Minibinder vs. an archaeal lipoate–protein ligase: going through the mutations one design at a time

The target is a lipoate–protein ligase from Archaea, possibly just one domain of it, and the chain modelled here is MKINIPSYQQGLYKSAGGLIRVFLKEKDGKIDDILFTGDFFIFPEDSLNIMAQSLKNAALDKKIIIDTLKEVYLKENVDSPGATPEDFANAVMAATSR
The binder is a 93-residue minibinder, and it starts out as QTEREIEAVKALVKGQSFDLLDRDTFDNFLKSMDRVVERYRKSPRLRRIFVESVLELIEERSKPGYNPEYGPMFSKEDAEYYMRRIRKRFGVQ

Here is the predicted structure of the unmutated complex.
């Protein structure tokens, strides 16, 4: 099954822990909506949703995205073997038009 | 091996989104499994539980009733291929 979300931009990034896919909707230079998918392992099971919610309305700036995701990793005790906040941020930046 | 460690291994697998699995990218998935298996290199039981949990997930997501809106995540033939590859690589049943 191939997931497609019309009007969302896609980005792919290959982490050591698996392929990360981002669906991104930009508005006024910020993240309007975002979804993480892929073939990586991550725990706890709500981590991806919390990460996506934490990035809503964030500026599309790699450092800001990394710092935001690092805070989620610490607060929620996220465990993603082979994938890092930097990897997820790279996937977000890959989804941008620039 | 405590019951808490076993449940944590199962939760790691249960929480995954594997919607990118296909034959062309499956080697990437095996490499991601390698990293988790290495985490359990000193615990054959936890390693076995991890691998078996992934196998169970693949089989479950290939069933016709898995997702009423979109159908199974992948075909039965692909699931059999993926599970065969996993069993061969990690030496499980």
């Amino acid at each position: 099954m191939k997931i497609n979300i019309p009007s969302y931009q896609q980005g792919l990034y290959k982490s050591a822990g698996g392929l990360i896919r981002v669906f991104l909707k930009e508005k006024d230079g910020k993240i309007d909506d975002i979804l993480f998918t892929g073939d990586f392992f991550i725990f706890p099971e709500d981590s991806l949703n919390i990460m996506a919610q934490s990035l809503k309305n964030a500026a599309l700036d790699k450092k800001i995205i990394i710092d935001t995701l690092k805070e989620v990793y610490l607060k929620e005790n996220v465990d993603s073997p082979g994938a890092t906040p930097e990897d997820f941020a790279n996937a977000v930046m890959a989804a941008t038009s620039r | 091996q405590t019951e808490r460690e076993i449940e944590a291994v199962k939760a790691l697998v249960k929480g995954q989104s594997f919607d990118l699995l296909d034959r062309d990218t499956f080697d990437n998935f095996l490499k991601s499994m390698d990293r988790v298996v290495e985490r359990y290199r000193k615990s054959p039981r936890l390693r076995r539980i991890f691998v078996e949990s992934v196998l169970e997930l693949i089989e479950e997501r290939s069933k016709p009733g898995y997702n009423p809106e979109y159908g199974p995540m992948f075909s039965k033939e692909d699931a059999e291929y993926y599970m065969r590859r996993i069993r061969k690589r990690f030496g499980v049943q």

Everything below, poses and binding outcomes alike, is computed rather than measured, so it would take experiments to confirm any of it.

In the starting pose, the centre of the contact is the target's F41. Binder residues from three helices and a loop surround it: L12, Q16, F18, F29, S32, M33, V36, F50 and V54. At one edge, binder R39 forms a salt bridge with the target's D79 and rests on its P81. On the other side, the binder's loop at 16–20 runs along the target's I3, L19, R21 and G38, and binder Y70 covers the target's M1. Each design below is built on the best one so far, which I'll call the incumbent.

The first design carries Q16→N. Q16 is in the loop after helix 1, where it lies against the target's F41 and its side chain hydrogen-bonds to the backbone of I42. If Q16→N is made, the binder is predicted to bind the target about equally well, so the incumbent stays. N16 touches D39, F40 and F41, and its side chain bonds to the backbone of F40 instead. One polar anchor probably stands in for the other.

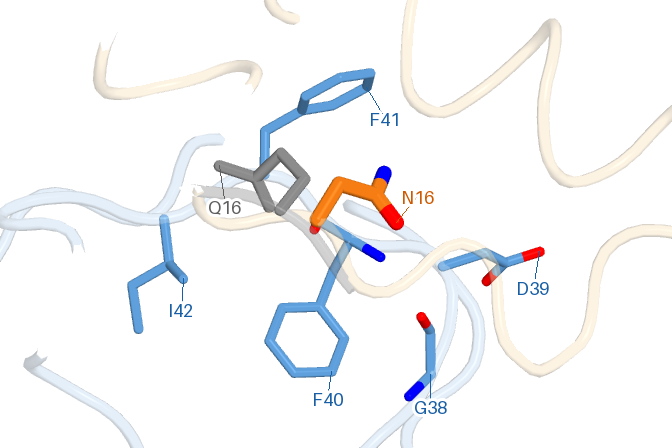
Q16→N, with the old side chain in gray, the new one in orange and the target's G38, D39, F40, F41 and I42 in blue. Throughout, dashed lines are the polar contacts of just the one model drawn; the text counts only contacts that most of the models share.

Next is S32→F, on helix 2. S32 is a small residue resting on the target's F41. In terms of binding the target, S32→F presumably makes the binder far inferior to the incumbent, which stays. The model can't place this complex reliably, so there are no new contacts to read. My guess is that a large ring is too bulky for this spot.

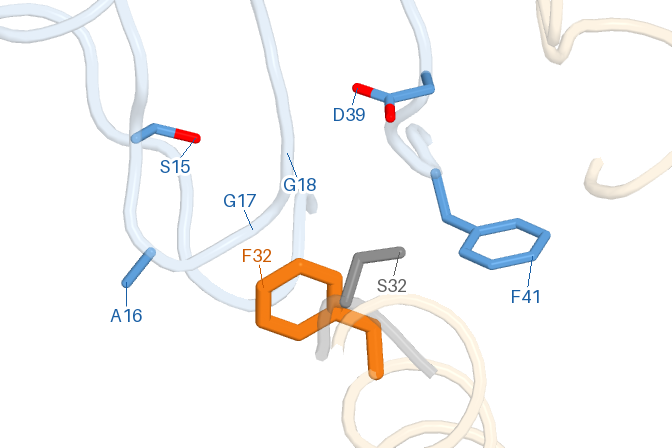
S32→F beside the target's S15, A16, G17, G18, D39 and F41.

Now Q16→N again, together with R35→L. R35, on helix 2, lies against the target's A16. This variant was built from the incumbent, and toward the target it is predicted to be the stronger binder, so it becomes the incumbent. N16 sits as it did before, while L35 now rests on the target's P81. Since Q16→N alone changed little, R35→L probably brings most of the gain, perhaps because a greasy side chain suits P81.

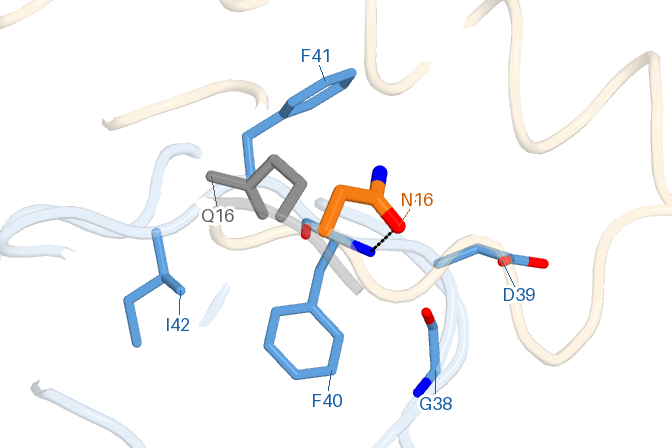
Q16→N beside the target's G38, D39, F40, F41 and I42.

D19→E and M73→Y come as a pair. In the loop, D19 has a salt bridge with the target's R21, side-chain hydrogen bonds to T37 and to the backbone of I3, and backbone bonds to G38 and D39. M73, near the C-terminus, only grazes M1 and K2. Once both mutations are in the sequence, affinity is expected to be higher, and this design is the new incumbent. E19 keeps the R21 salt bridge and the I3 bond but gives up T37. Y73 covers M1, and binder D22 gains a salt bridge with the target's K2. The extra contact near the target's N-terminus may help, but the two mutations can't be separated.

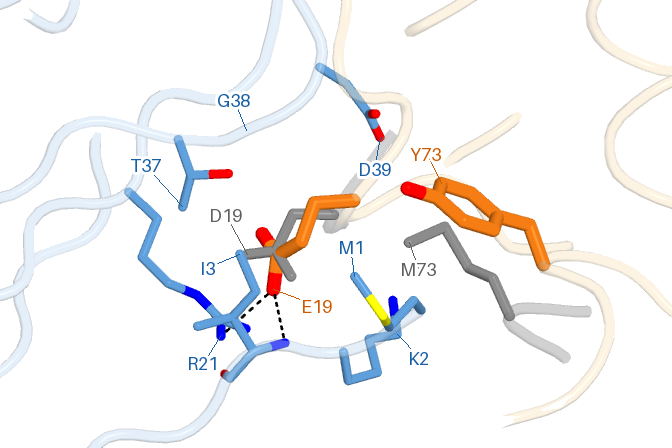
D19→E and M73→Y beside the target's M1, K2, I3, R21, T37, G38 and D39.

L12→V is on helix 1, where L12 packs against the target's F41, I42 and P81. If L12→V is made, the binder is predicted to bind the target worse, and the incumbent stays. V12 still meets F41 and adds F43, but it loses I42 and P81. The shorter side chain probably covers less of this greasy patch.

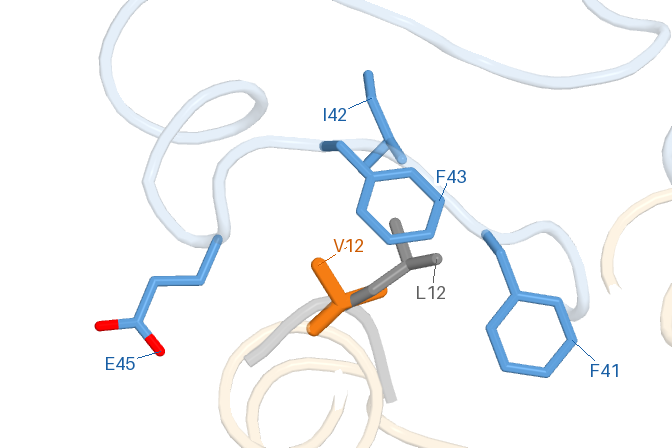
L12→V beside the target's F41, I42, F43 and E45, with the old binder laid onto the new pose.

G15→Y and Y73→W are tried together. G15, at the end of helix 1, skims the target's F40 and I42, and Y73 covers M1. In terms of binding the target, the pair presumably makes the binder inferior to the incumbent, which stays. Y15 lands on E45, W73 pairs with M1 through its backbone, and binder L12 loses P81. The contacts don't show which mutation does the harm.

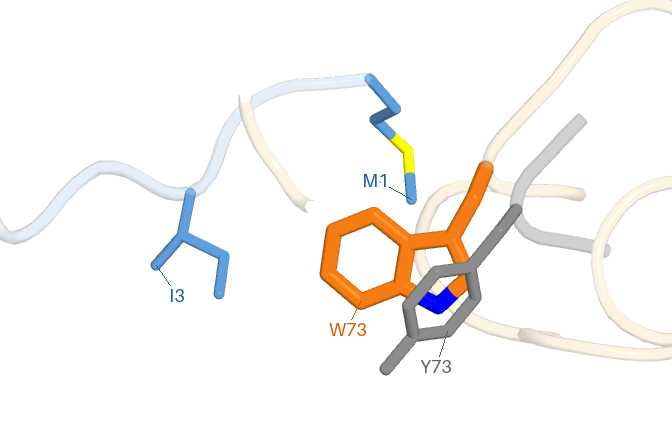
Y73→W beside the target's M1 and I3.

A11→G is also on helix 1, where A11 rests on the target's F43. The A11→G variant was built from the incumbent, and toward the target it is predicted to be the stronger binder. It takes over as the incumbent. G11 itself hardly meets the target, but binder A8 now reaches F43, L12 reaches D79 and K14 reaches E45. Less bulk at 11 may let its neighbours sit closer.

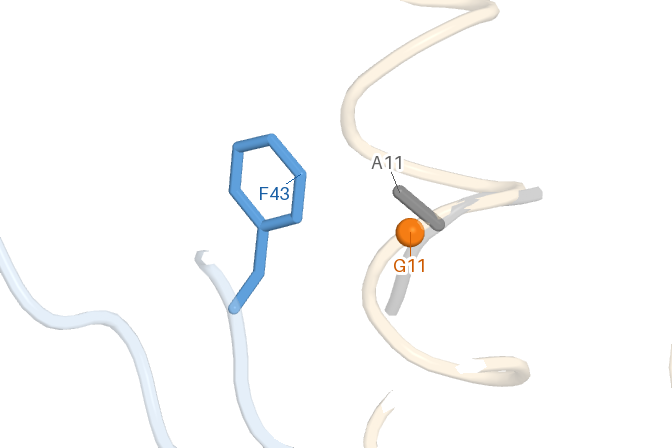
A11→G beside the target's F43.

L12→R is paired with N16→Y. L12 now spans the target's F41, I42, F43, D79 and P81 and pairs with I42 through its backbone, while N16 covers D39, F40 and F41. Once both are in the sequence, affinity is expected to be much lower, and the incumbent stays. R12 gains a salt bridge with D79 but loses I42 and P81. Y16 keeps its three neighbours but not the bond to the F40 backbone. A charged side chain probably fits poorly in the greasy patch, though Y16 may share the blame.

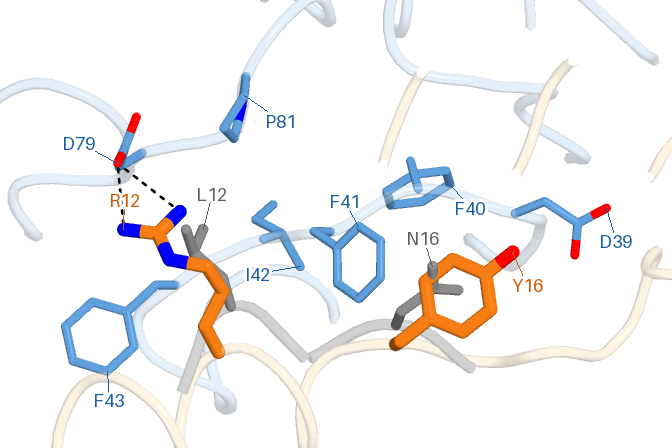
L12→R and N16→Y beside the target's D39, F40, F41, I42, F43, D79 and P81.

F29→H changes helix 2, where F29 packs against the target's F41. If F29→H is made, the binder is predicted to bind the target far better, and this design becomes the incumbent. H29 turns to the target's D39, touching it and hydrogen-bonding to it, and binder N16 also bonds to D39. A polar ring probably suits that acidic residue better than a greasy one, and other binder residues still cover F41.

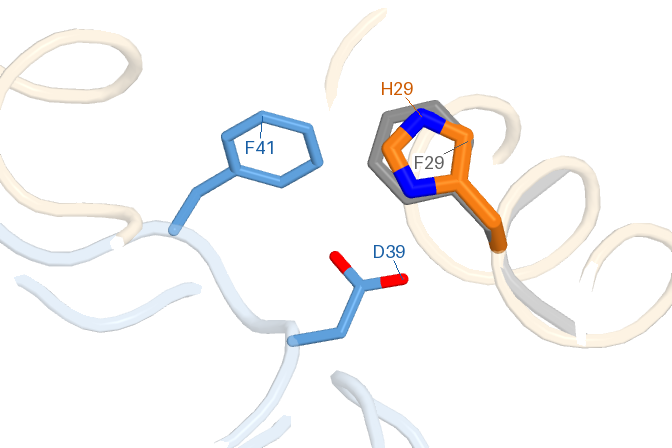
F29→H beside the target's D39 and F41.

L12→M and L35→S are next. L12 has the broad contact described above, and L35 rests on the target's A16. In terms of binding the target, this pair presumably makes the binder inferior to the incumbent, which stays. M12 touches the same five residues but loses the backbone pairing with I42. S35 bonds to the backbone of A16 and meets P81. Losing greasy surface at 35 may matter, but the pair can't be split.

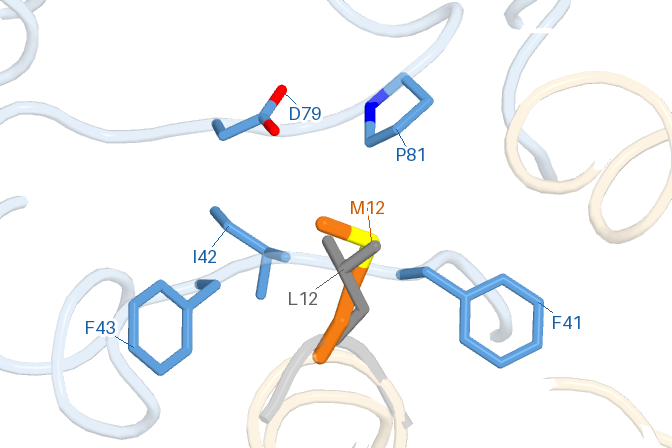
L12→M beside the target's F41, I42, F43, D79 and P81.

V13→F is next door on helix 1, where V13 touches the target's F41. The V13→F variant was built from the incumbent, and toward the target it is predicted to be by far the weaker binder. The incumbent stays. F13 still meets F41, but binder L12 loses F41, I42 and D79. The larger ring probably crowds L12 out.

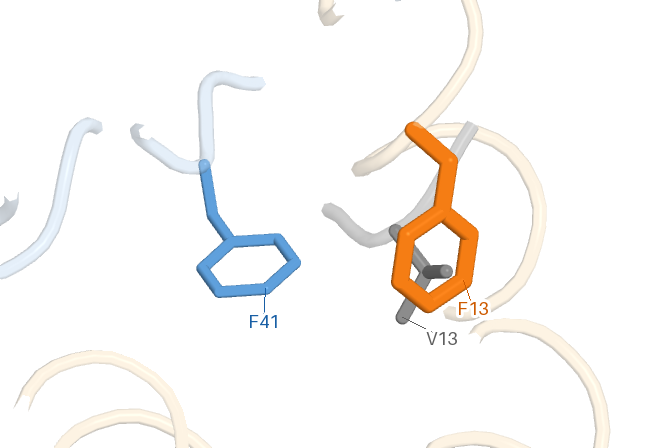
V13→F beside the target's F41.

E7→Q and L12→A are both on helix 1. E7 just grazes the target's F43, while L12 has its full five-residue contact. Once both are in the sequence, affinity is expected to be much lower, and the incumbent stays. Q7 has no lasting contact, and A12 keeps only F43. The small alanine leaves much of the patch uncovered, which probably matters more than the change at 7.

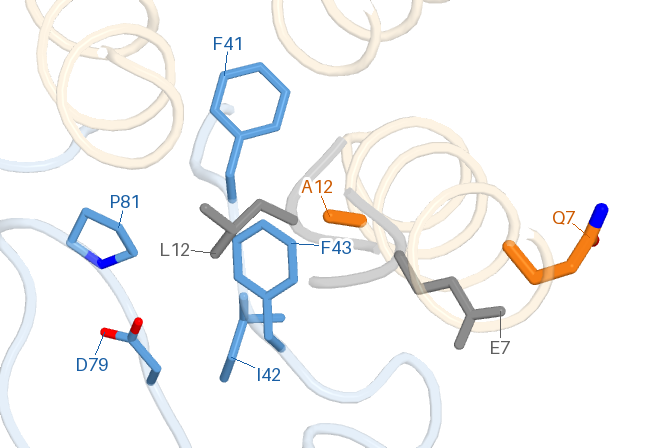
L12→A and E7→Q beside the target's F41, I42, F43, D79 and P81.

L20→W comes with S32→Y. L20, in the loop, covers the target's L19, R21 and G38 and pairs with G38 through its backbone. S32 now touches F41 and its side chain bonds to the backbones of G17 and G18. If both mutations are made, the binder is predicted to bind the target worse, so the incumbent stays. W20 touches more residues but loses the G38 pairing, and Y32 loses both glycine bonds. Bulk may be the problem at either position.

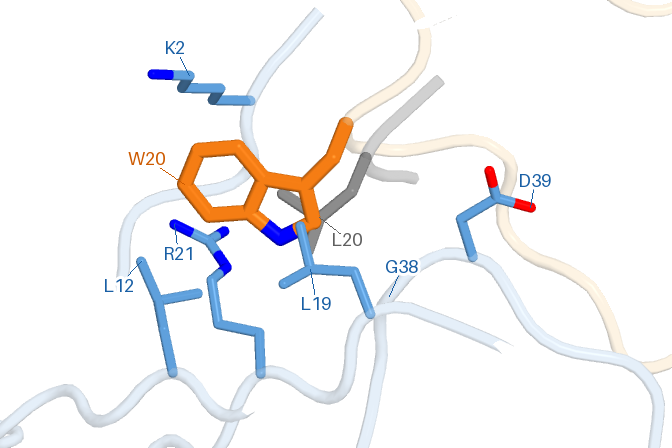
L20→W beside the target's K2, L12, L19, R21, G38 and D39.

S17→M and S32→D follow. S17's side chain bonds to the target's T37 and to the backbone of G38, and S32 is as just described. In terms of binding the target, the pair presumably makes the binder far inferior to the incumbent, which stays. M17 touches T37 without any hydrogen bond. D32 keeps the G18 bond but sits near the target's D39, and two negative charges there probably repel.

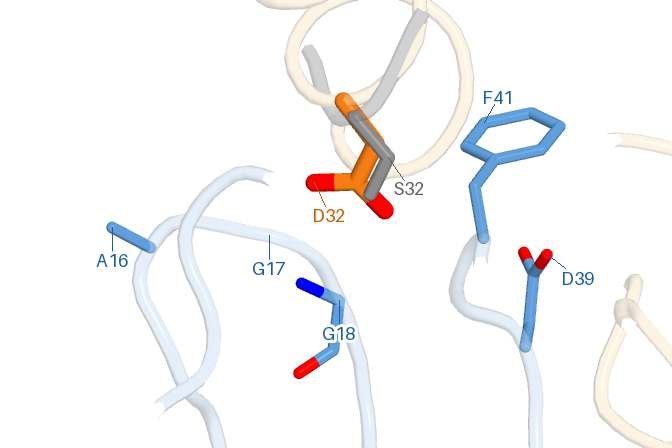
S32→D beside the target's A16, G17, G18, D39 and F41.

N28→G is on helix 2, where N28 rests on the target's L19. The N28→G variant was built from the incumbent, and toward the target it is predicted to be the weaker binder. The incumbent stays. G28 has no lasting contact, and binder S32 loses its bond to the G18 backbone. With no side chain, glycine can't cover L19.

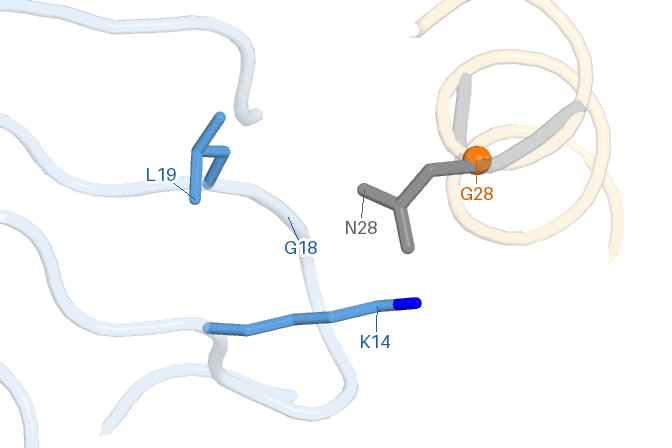
N28→G beside the target's K14, G18 and L19.

L12→M returns, this time with L20→R. L12 and L20 hold the contacts already described. Once both are in the sequence, affinity is expected to be much lower, and the incumbent stays. M12 keeps only F41 and P81, and R20 sits near the target's K2 and R21. Like charges probably repel there, though M12 may contribute.

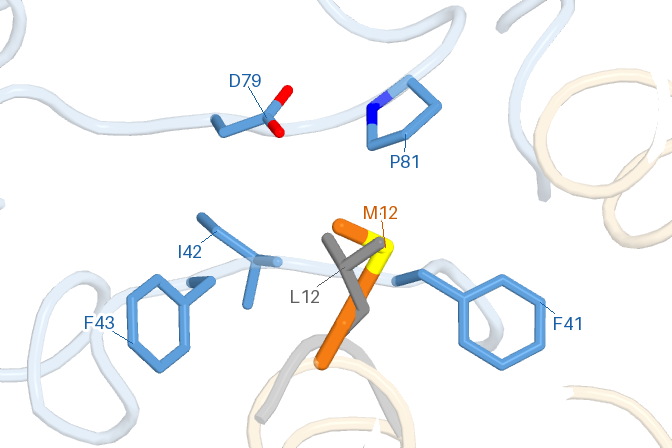
L12→M beside the target's F41, I42, F43, D79 and P81.

S32→L is tried alone, replacing the serine that bonds to the G17 and G18 backbones. If S32→L is made, the binder is predicted to bind the target far worse, and the incumbent stays. L32 touches G17, G18, D39 and F41, so contact isn't lacking, but a greasy side chain can't make those hydrogen bonds.

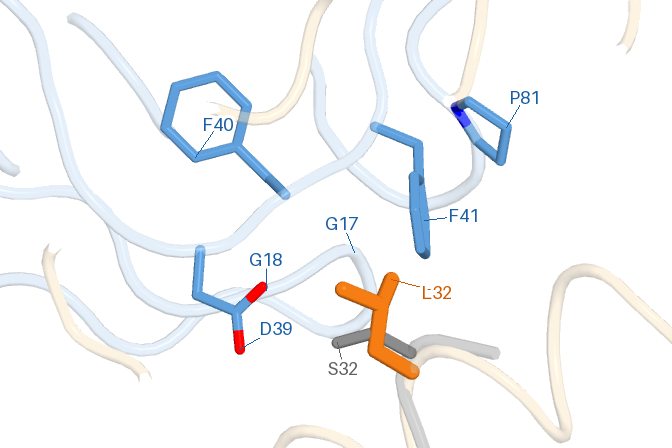
S32→L beside the target's G17, G18, D39, F40, F41 and P81.

G11→A is combined with V13→P. G11 barely meets the target's I42 and F43, and V13 touches F41. In terms of binding the target, the pair presumably makes the binder inferior to the incumbent, which stays. A11 rests on F43 and P13 still meets F41, but binder A8 loses F43, and L12 loses D79 and its backbone pairing with I42. Proline may disturb the helix, though A11 could also contribute.

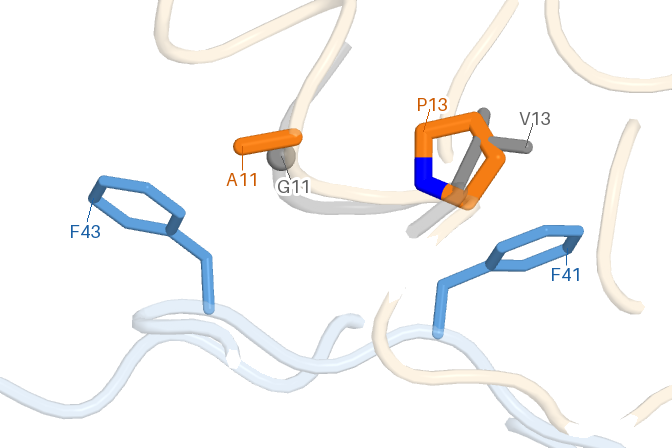
G11→A and V13→P beside the target's F41 and F43.

E19→Q is paired with H29→Y. E19 has the salt bridge with the target's R21, a side-chain bond to the I3 backbone and a backbone pairing with G38. H29 bonds to D39. This variant was built from the incumbent, and toward the target it is predicted to be by far the weaker binder. The incumbent stays. Q19 keeps the I3 bond but loses the salt bridge and the G38 pairing, while Y29 moves to F41 and gives up D39. Losing the negative charge at 19 probably hurts, but Y29 may hurt as well.

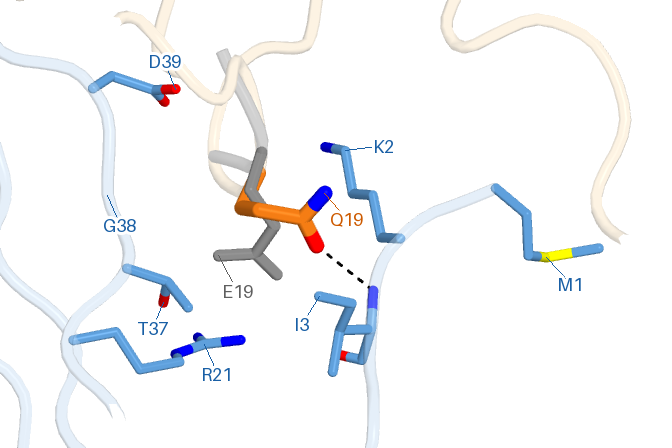
E19→Q beside the target's M1, K2, I3, R21, T37, G38 and D39.

That leaves the F29→H design as the best overall. It carries A11→G, Q16→N, D19→E, F29→H, R35→L and M73→Y, and is predicted to bind far better than the starting design: QTEREIEAVKGLVKGNSFELLDRDTFDNHLKSMDLVVERYRKSPRLRRIFVESVLELIEERSKPGYNPEYGPYFSKEDAEYYMRRIRKRFGVQ

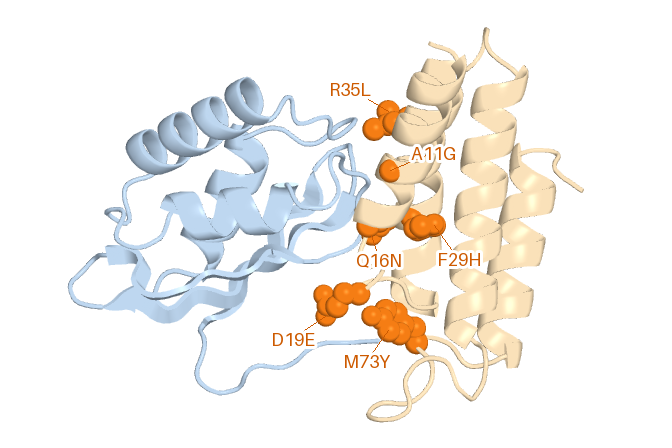
The whole final complex, with the target in pale blue, the binder in pale orange and the side chains that differ from the start as orange spheres.

So what does this target want from a binder? The predictions favor a greasy core around the target's F41, with leucine at 12 and valine at 13. Valine at 12 and phenylalanine at 13 each lose on their own, and every other swap at 12 also loses, though always in a pair. Position 11 favors glycine over alanine, most clearly in the direct swap.

Around that core, the predictions favor precise polar contacts. Histidine at 29 beats phenylalanine by a wide margin and meets the target's D39. Serine at 32 should stay small and able to hydrogen-bond to the glycine backbones: phenylalanine and leucine each lose badly alone, and tyrosine and aspartate lose in pairs. Asparagine at 28 beats glycine, while asparagine and glutamine at 16 look interchangeable.

At the edges, leucine at 35 looks better than arginine. An acidic residue at 19, facing the target's R21, and tyrosine at 73, over M1, also look favorable, but both were only tested alongside other changes. The same doubt applies to keeping serine at 17 and leucine at 20. What to avoid is bulk at 13 and 32, short side chains at 12 and, more tentatively, positive charge at 20 near the target's K2 and R21 or negative charge at 32 near D39.